# A nanobody against the helix and strand face of a barstar domain protein

A leucine near the end of a helix offered its nonpolar side chain at this site on the target, a barstar (barnase inhibitor) domain-containing protein from Atopobiaceae. Just beyond it, the chain turned through a short loop into a strand. Everything said here about binding, structures and outcomes alike, was computed rather than measured.

Target sequence: MATVKIREASDASEQEIFQQIAKKLKFPDYFGNNFAALEDCLGDMTESTRVDIVRYRDDPDPKRRAFFGTLCAVVARVALENPNVHLTMYEK

Starting nanobody (VHH) sequence: QWQLVESGGGLVQAGGSLRLSCTASGFGFSGDLFGWYRQTAGNEREWVAFILFEDFILYADSVKGRFTISRDNAKNTVYLQMNSLKPEDTAVYYCATKEQSPPSKVSWGQGTPVTVSS

A model of the two together, with the target as the first chain:
């Protein structure tokens, strides 16, 4: 099983978050660090894959909130179409 | 065990409205993710809208501003409010969900037909 955990509360930039996912899930070197590329790569996963997203309730930056909302939605859409992909989300 | 039950489809004139419902009816449902899809004859199912919990909602570009997805957690029910309907919206509408616990497979409703006449 491949697993990546992404925390909304971290200081990681959007590019760093995409790279963290790509590294943990072993995406190809040509991965484009964007949501379209993420959707494509997750859609091609043949190994059981879990994406854990940790929300942060305290006063989140709206820009950060929007990014994590989109991230969750992309993973969720893939999870409905690829039986190997699972989304888990919880709050701290 | 639970199952997805869709309702609310029917015949409506262009410009009209319908509200679809999808209920996880029965025992043991714990899913957080719902999607609406639609399908016309001879075509693949097309994504329409997703809701994750109450916070994260997405729409396909073709329905933005006309359709609204919402959720009533007390009833394990997701709604799709469809306004300003067009003949192109004619399809069988399916809801789908995926529970987190293994076996983690997608469960589909039976479909509810919607016909939009010009």
């Amino acid at each position: 099983m491949a697993t990546v955990k992404i925390r909304e509360a971290s200081d990681a930039s959007e590019q760093e978050i995409f790279q963290q996912i790509a590294k943990k899930l072993k995406f190809p070197d040509y991965f484009g660090n964007n949501f379209a590329a993420l959707e494509d790569c997750l859609g091609d996963m043949t190994e059981s894959t879990r994406v854990d997203i940790v929300r942060y309730r305290d006063d989140p930056d709206p820009k950060r909130r929007a990014f994590f909302g989109t991230l969750c939605a992309v993973v969720a859409r893939v999870a409905l179409e690829n039986p190997n992909v699972h989304l888990t989300m919880y709050e701290k | 065990q639970w199952q997805l039950v869709e309702s609310g489809g029917g015949l409506v004139q262009a410009g009209g409205s319908l509200r679809l419902s999808c209920t996880a009816s029965g025992f043991g449902f714990s899913g957080d993710l719902f999607g609406w899809y639609r399908q016309t004859a001879g075509n693949e199912r097309e994504w329409v809208a997703f809701i994750l919990f109450e916070d994260f909602i997405l729409y396909a570009d073709s329905v933005k501003g006309r359709f609204t997805i919402s959720r009533d957690n007390a009833k394990n029910t997701v709604y799709l409010q469809m306004n300003s309907l067009k003949p192109e919206d004619t399809a069988v509408y399916y809801c789908a969900t995926k529970e987190q616990s293994p076996p983690s497979k997608v469960s589909w409703g039976q479909g509810t037909p919607v016909t939009v006449s010009s």

With each chain numbered sequentially, not by an antibody scheme, that leucine was target L80. The starting binder covered the helix from G69 to E81 and reached the strand from V85 to M89. Each trial made one substitution in the parent sequence, the best design up to that point.

## CDR2 across the helix and strands

In the first trial, L52R was disfavored by the calculation. Binder L52 had rested against L87 and M89 of the target strand, whereas the arginine variant could not be placed reliably. A charged group probably suited this nonpolar patch poorly.

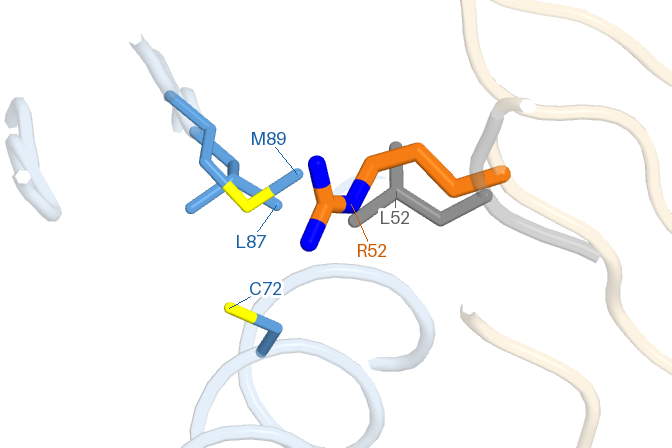
L52R is overlaid on the earlier pose, with the old side chain in gray, the new one in orange and target C72, L87 and M89 in blue. Dashes in these pictures mark polar contacts in a single prediction; the text goes by what most predictions agree on, which may be fewer bonds.

F50Y reduced predicted binding. Binder F50 had lain against A76 and R77 of the target helix, and no dependable arrangement emerged with tyrosine. The added hydroxyl may have lacked room or a hydrogen-bonding partner.

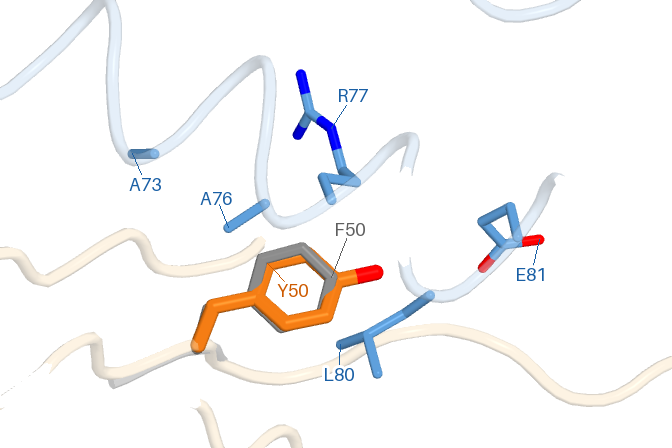
F50Y is shown with target A73, A76, R77, L80 and E81.

D55S left predicted binding essentially unchanged and was not kept. Binder D55 had only grazed target R55, and serine made no lasting contact. Despite their opposite charges, the original pair apparently contributed little.

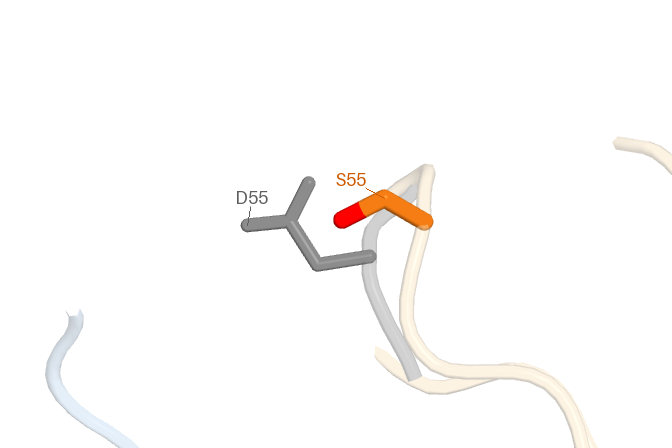
D55S is shown with the old binder overlaid on the new pose.

The calculation disfavored F50W. Where phenylalanine had fitted against the target helix, tryptophan left the complex uncertain. Like tyrosine, it added both bulk and a polar group, either of which could have been the obstacle.

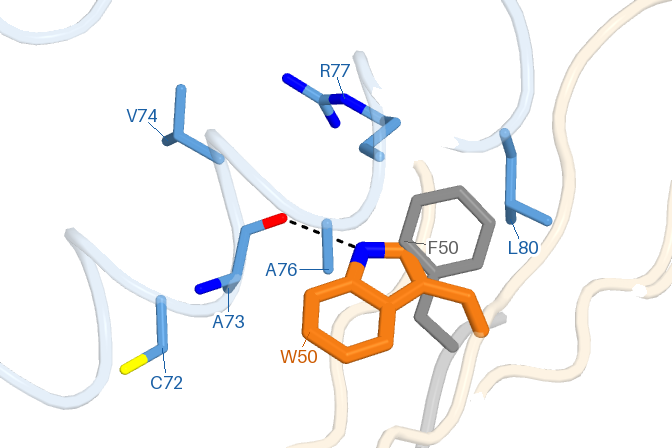
F50W is shown with target C72, A73, V74, A76, R77 and L80.

## CDR3 around the end of the helix

V106A improved predicted binding and entered the parent sequence. Both valine and alanine touched target L80, so the smaller residue preserved the contact. Binder L52, L58 and P103 gained contacts with target A76, G69 and H86, respectively, while binder L33 left target L80 and binder S104 lost its hydrogen bond to target H86. Less bulk may have let the surfaces settle together differently.

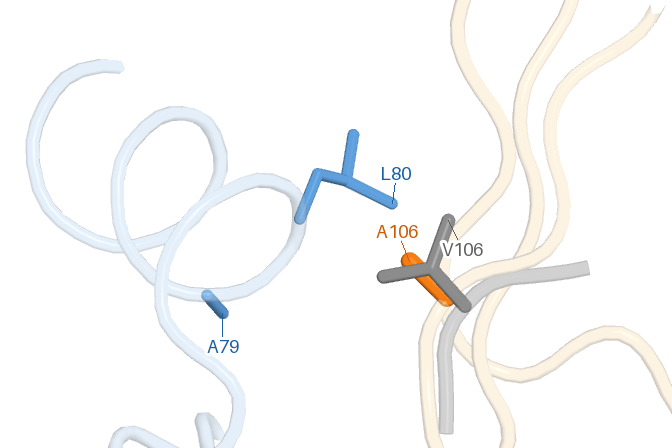
V106A is shown beside target A79 and L80.

With Q100V, predicted binding was reduced. Binder Q100 had leaned on target H86 and hydrogen-bonded to the backbone of target L87. Valine touched L87 without that bond, suggesting that nonpolar contact was a poor replacement for a polar link to the strand.

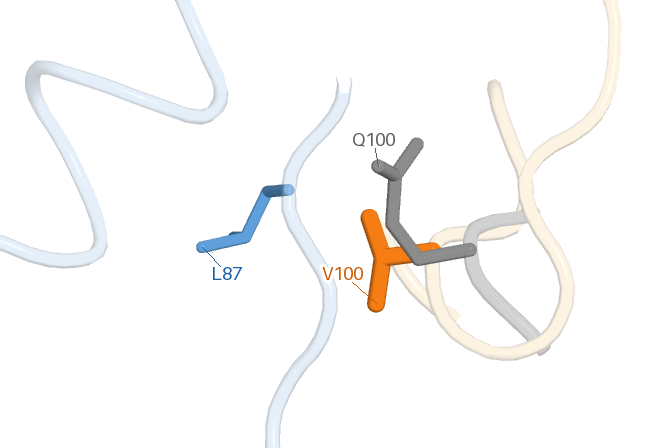
Q100V is shown near target L87, with the old binder overlaid on the new pose.

P103G was favored by the calculation and carried forward. Proline had pressed against target H86, which glycine only brushed, but binder L52 now reached target M89 and binder A96 met target L80. Removing the proline ring plausibly freed CDR3 enough to improve the fit elsewhere.

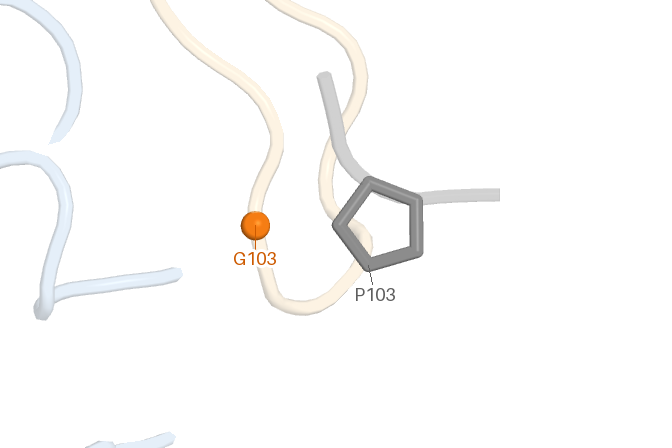
P103G is shown with the old binder overlaid on the new pose.

T97V sharply reduced predicted binding. Both side chains made only glancing contact with target L80, so direct contacts did not explain the size of the effect. Binder A96 and Q100 lost their packing against target L80 and L87, respectively, hinting that the threonine hydroxyl had supported the shape of CDR3.

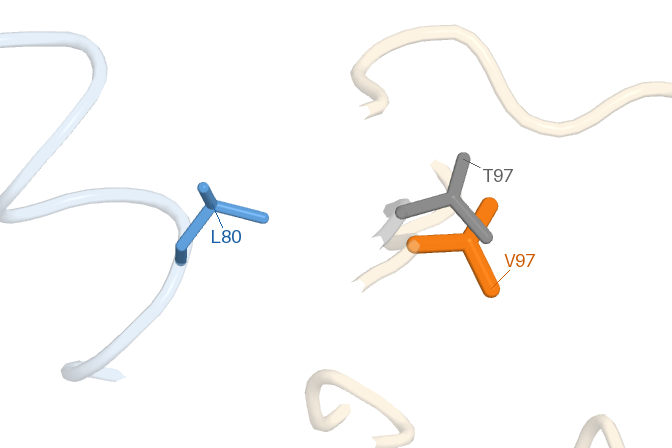
T97V is shown near target L80.

K98D was strongly disfavored. Binder K98 had lain along target A79 and L80 and hydrogen-bonded to the backbone of target A79, N82 and V85, but the aspartate variant found no convincing placement. Backbone carbonyls at the end of a helix suit an ammonium group, whereas a short, negative side chain cannot donate those bonds and was probably repelled.

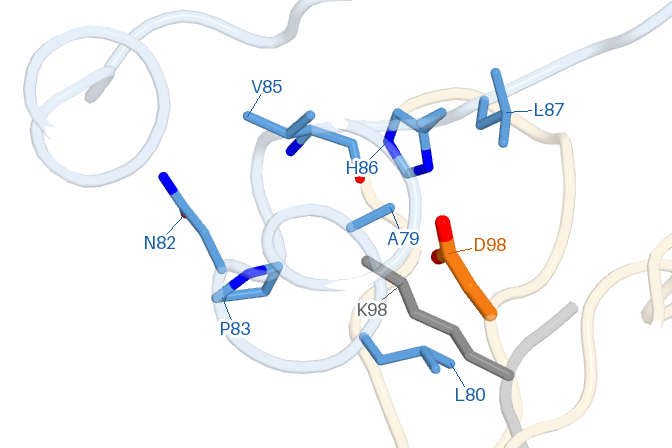
K98D is shown with target A79, L80, N82, P83, V85, H86 and L87.

Predicted binding fell steeply with K98W. Tryptophan contacted target A76 and L87 but made none of lysine's backbone bonds, and the binder shifted. New contacts, including a salt bridge from binder D55 to target R65, evidently did not compensate.

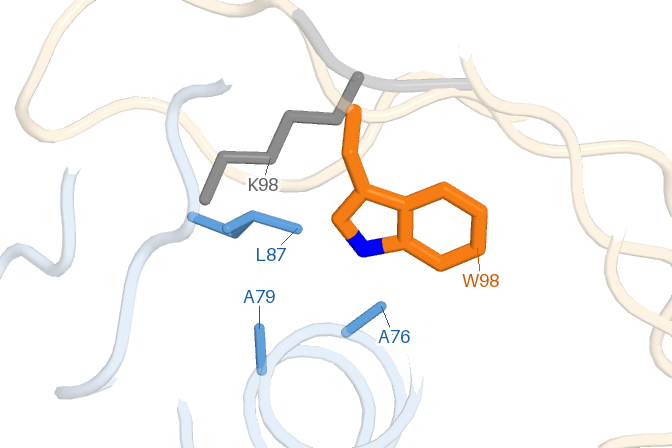
K98W is shown with target A76, A79 and L87, the old binder overlaid on the new pose.

## The helix face and adjoining loop

F50L greatly reduced predicted binding. In the parent sequence, binder F50 now spanned target A73, A76, R77 and L80, while leucine reached only A76 and R77. Although binder Y37 gained a hydrogen bond to target E81, the ring's broad coverage of the helix seemed to matter more.

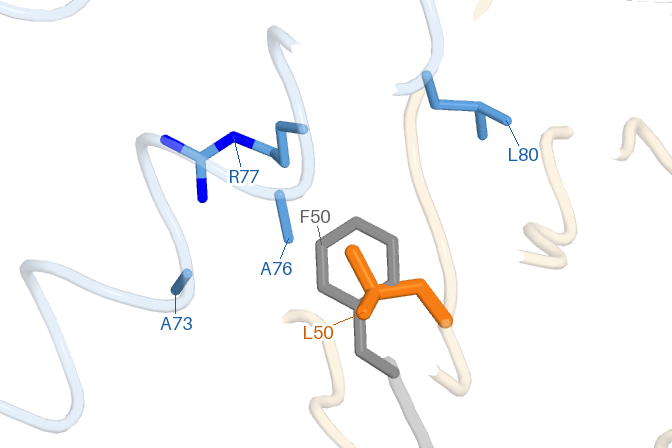
F50L is shown with target A73, A76, R77 and L80.

The calculation strongly disfavored K98M. Methionine lay against target A76 and L80, but the backbone hydrogen bonds vanished and the binder moved. Because methionine resembles lysine's flexible stem, this pointed to the charged tip as the important feature.

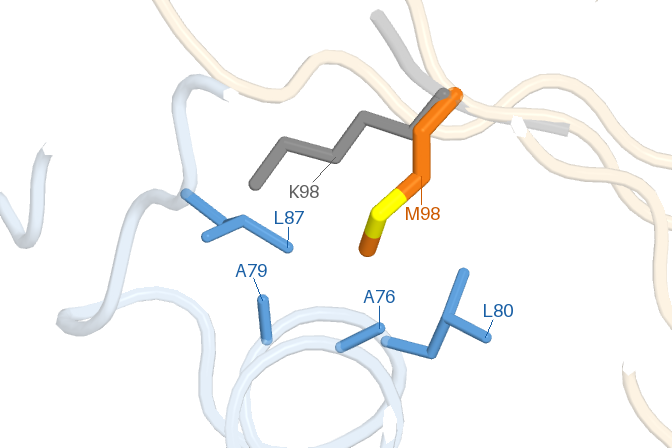
K98M is shown with target A76, A79, L80 and L87, the old binder overlaid on the new pose.

K98Y reduced predicted binding. In a displaced complex, tyrosine touched target A79 and L87 and hydrogen-bonded to the L87 backbone. That bond may explain why the loss was milder than with the other replacements, although lysine's bonds around the helix end were still missing.

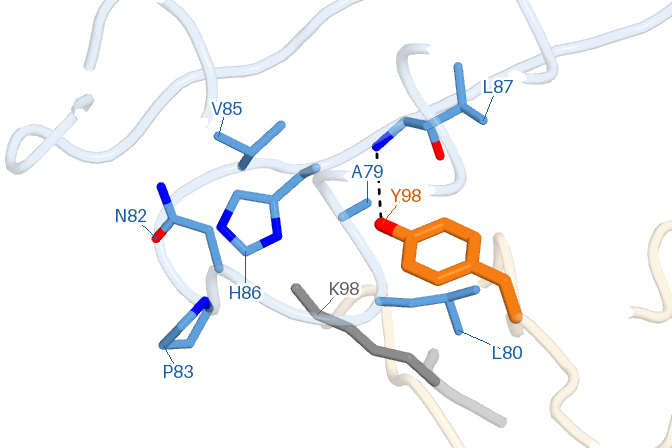
K98Y is shown with target A79, L80, N82, P83, V85, H86 and L87.

## CDR1 and CDR2 over the nonpolar surface

L33I improved predicted binding and joined the parent sequence. This CDR1 position touched target A76 and L80 both before and after, so the contacts did not explain the gain. Isoleucine branches closer to the backbone and may have filled the same space more snugly.

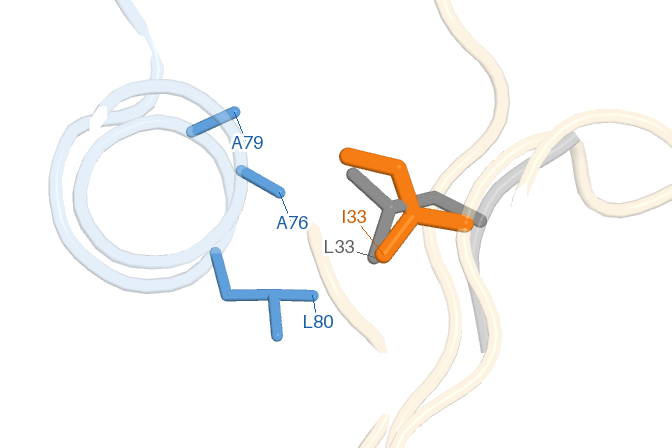
L33I is shown beside target A76, A79 and L80.

F50E was heavily disfavored by the calculation. The ring that had covered the target helix from A73 to L80 was gone, and no reliable complex emerged. Target R77 offered an opposite charge, but burying a carboxylate among alanines and leucine probably cost more than any pairing could return.

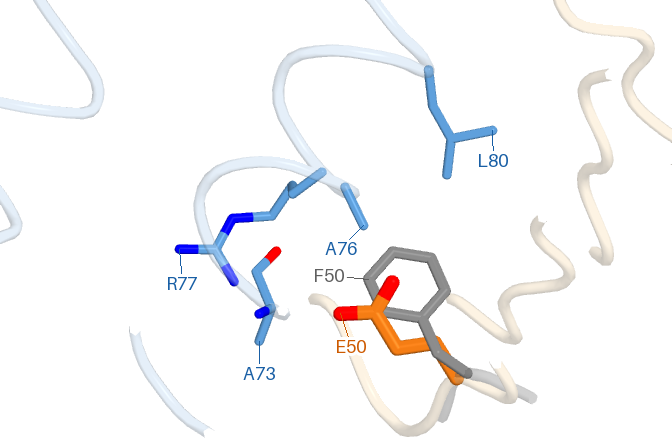
F50E is shown with target A73, A76, R77 and L80.

Predicted binding was about the same with F34W, and the parent sequence was retained. Neither ring at this CDR1 position engaged the target consistently, which probably explained the tolerance.

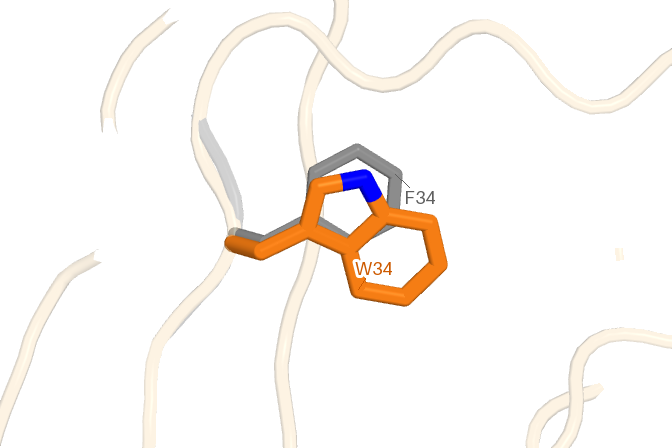
F34W is shown with no target residue close enough to be drawn.

F53V was disfavored. Binder F53 in CDR2 had stretched across target L87, T88 and M89, whereas valine kept only M89. Binder E54 also came close to the like-charged target E91. Both thinner strand coverage and repulsion may have contributed.

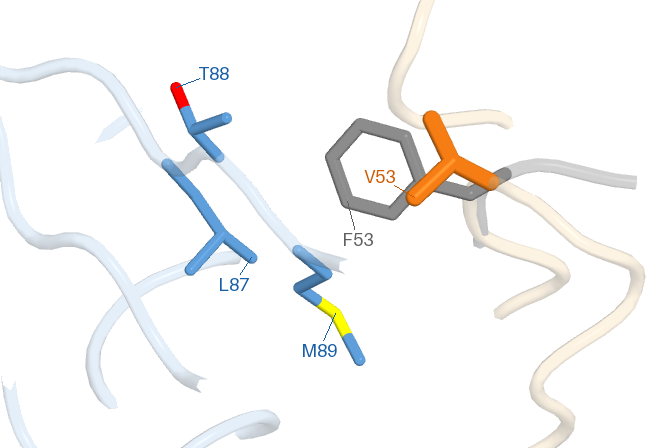
F53V is shown with target L87, T88 and M89.

With I33Y, predicted binding was greatly reduced. Tyrosine still touched target A76 and L80, but binder L52, L58 and Q100 lost contact with target A76, G69 and H86, respectively. The larger ring may have propped the surfaces apart.

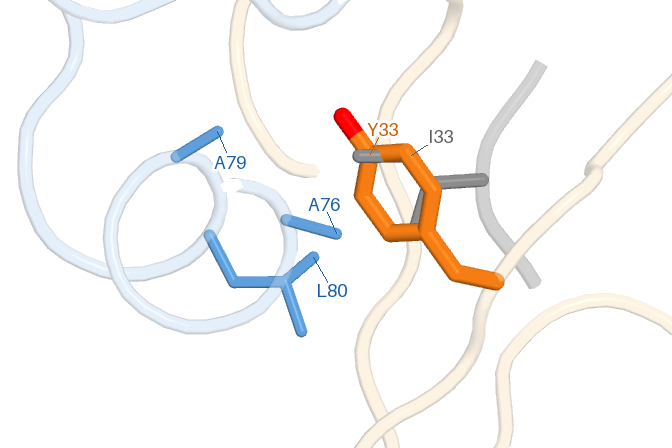
I33Y is shown beside target A76, A79 and L80.

## The assembled interface

The best design carried L33I+P103G+V106A. Its predicted binding was much improved over the start, and its interface was modelled with confidence.

Final nanobody sequence: QWQLVESGGGLVQAGGSLRLSCTASGFGFSGDIFGWYRQTAGNEREWVAFILFEDFILYADSVKGRFTISRDNAKNTVYLQMNSLKPEDTAVYYCATKEQSPGSKASWGQGTPVTVSS

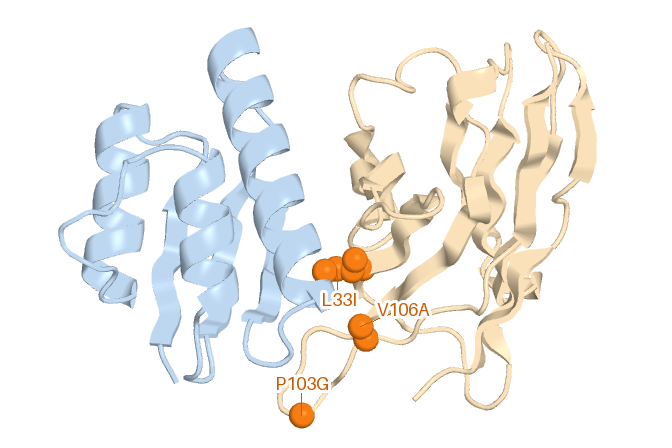
The final complex is shown with the target in pale blue, the binder in pale orange and the side chains of L33I+P103G+V106A as orange spheres.

The predictions favored a closely fitted nonpolar cover for the target helix, centered on A76 and L80. On the binder, this meant phenylalanine at 50, isoleucine at 33 and a small alanine at 106, with Y37, W47, L58 and A96 adding contacts that were not varied. Toward the target strands, the calculation preferred leucine at binder position 52 and a broad ring at 53, alongside the untested F56.

The favored polar contacts were directed at the target backbone: binder K98 at the helix end and loop, and binder Q100 at the strand. Around them, CDR3 fared better with threonine at 97 and glycine at 103. The predictions argued against replacing binder K98, introducing charge at 50 or 52, enlarging or shrinking the side chain at 50, trimming the ring from 53, or crowding 33 with a bulky aromatic residue.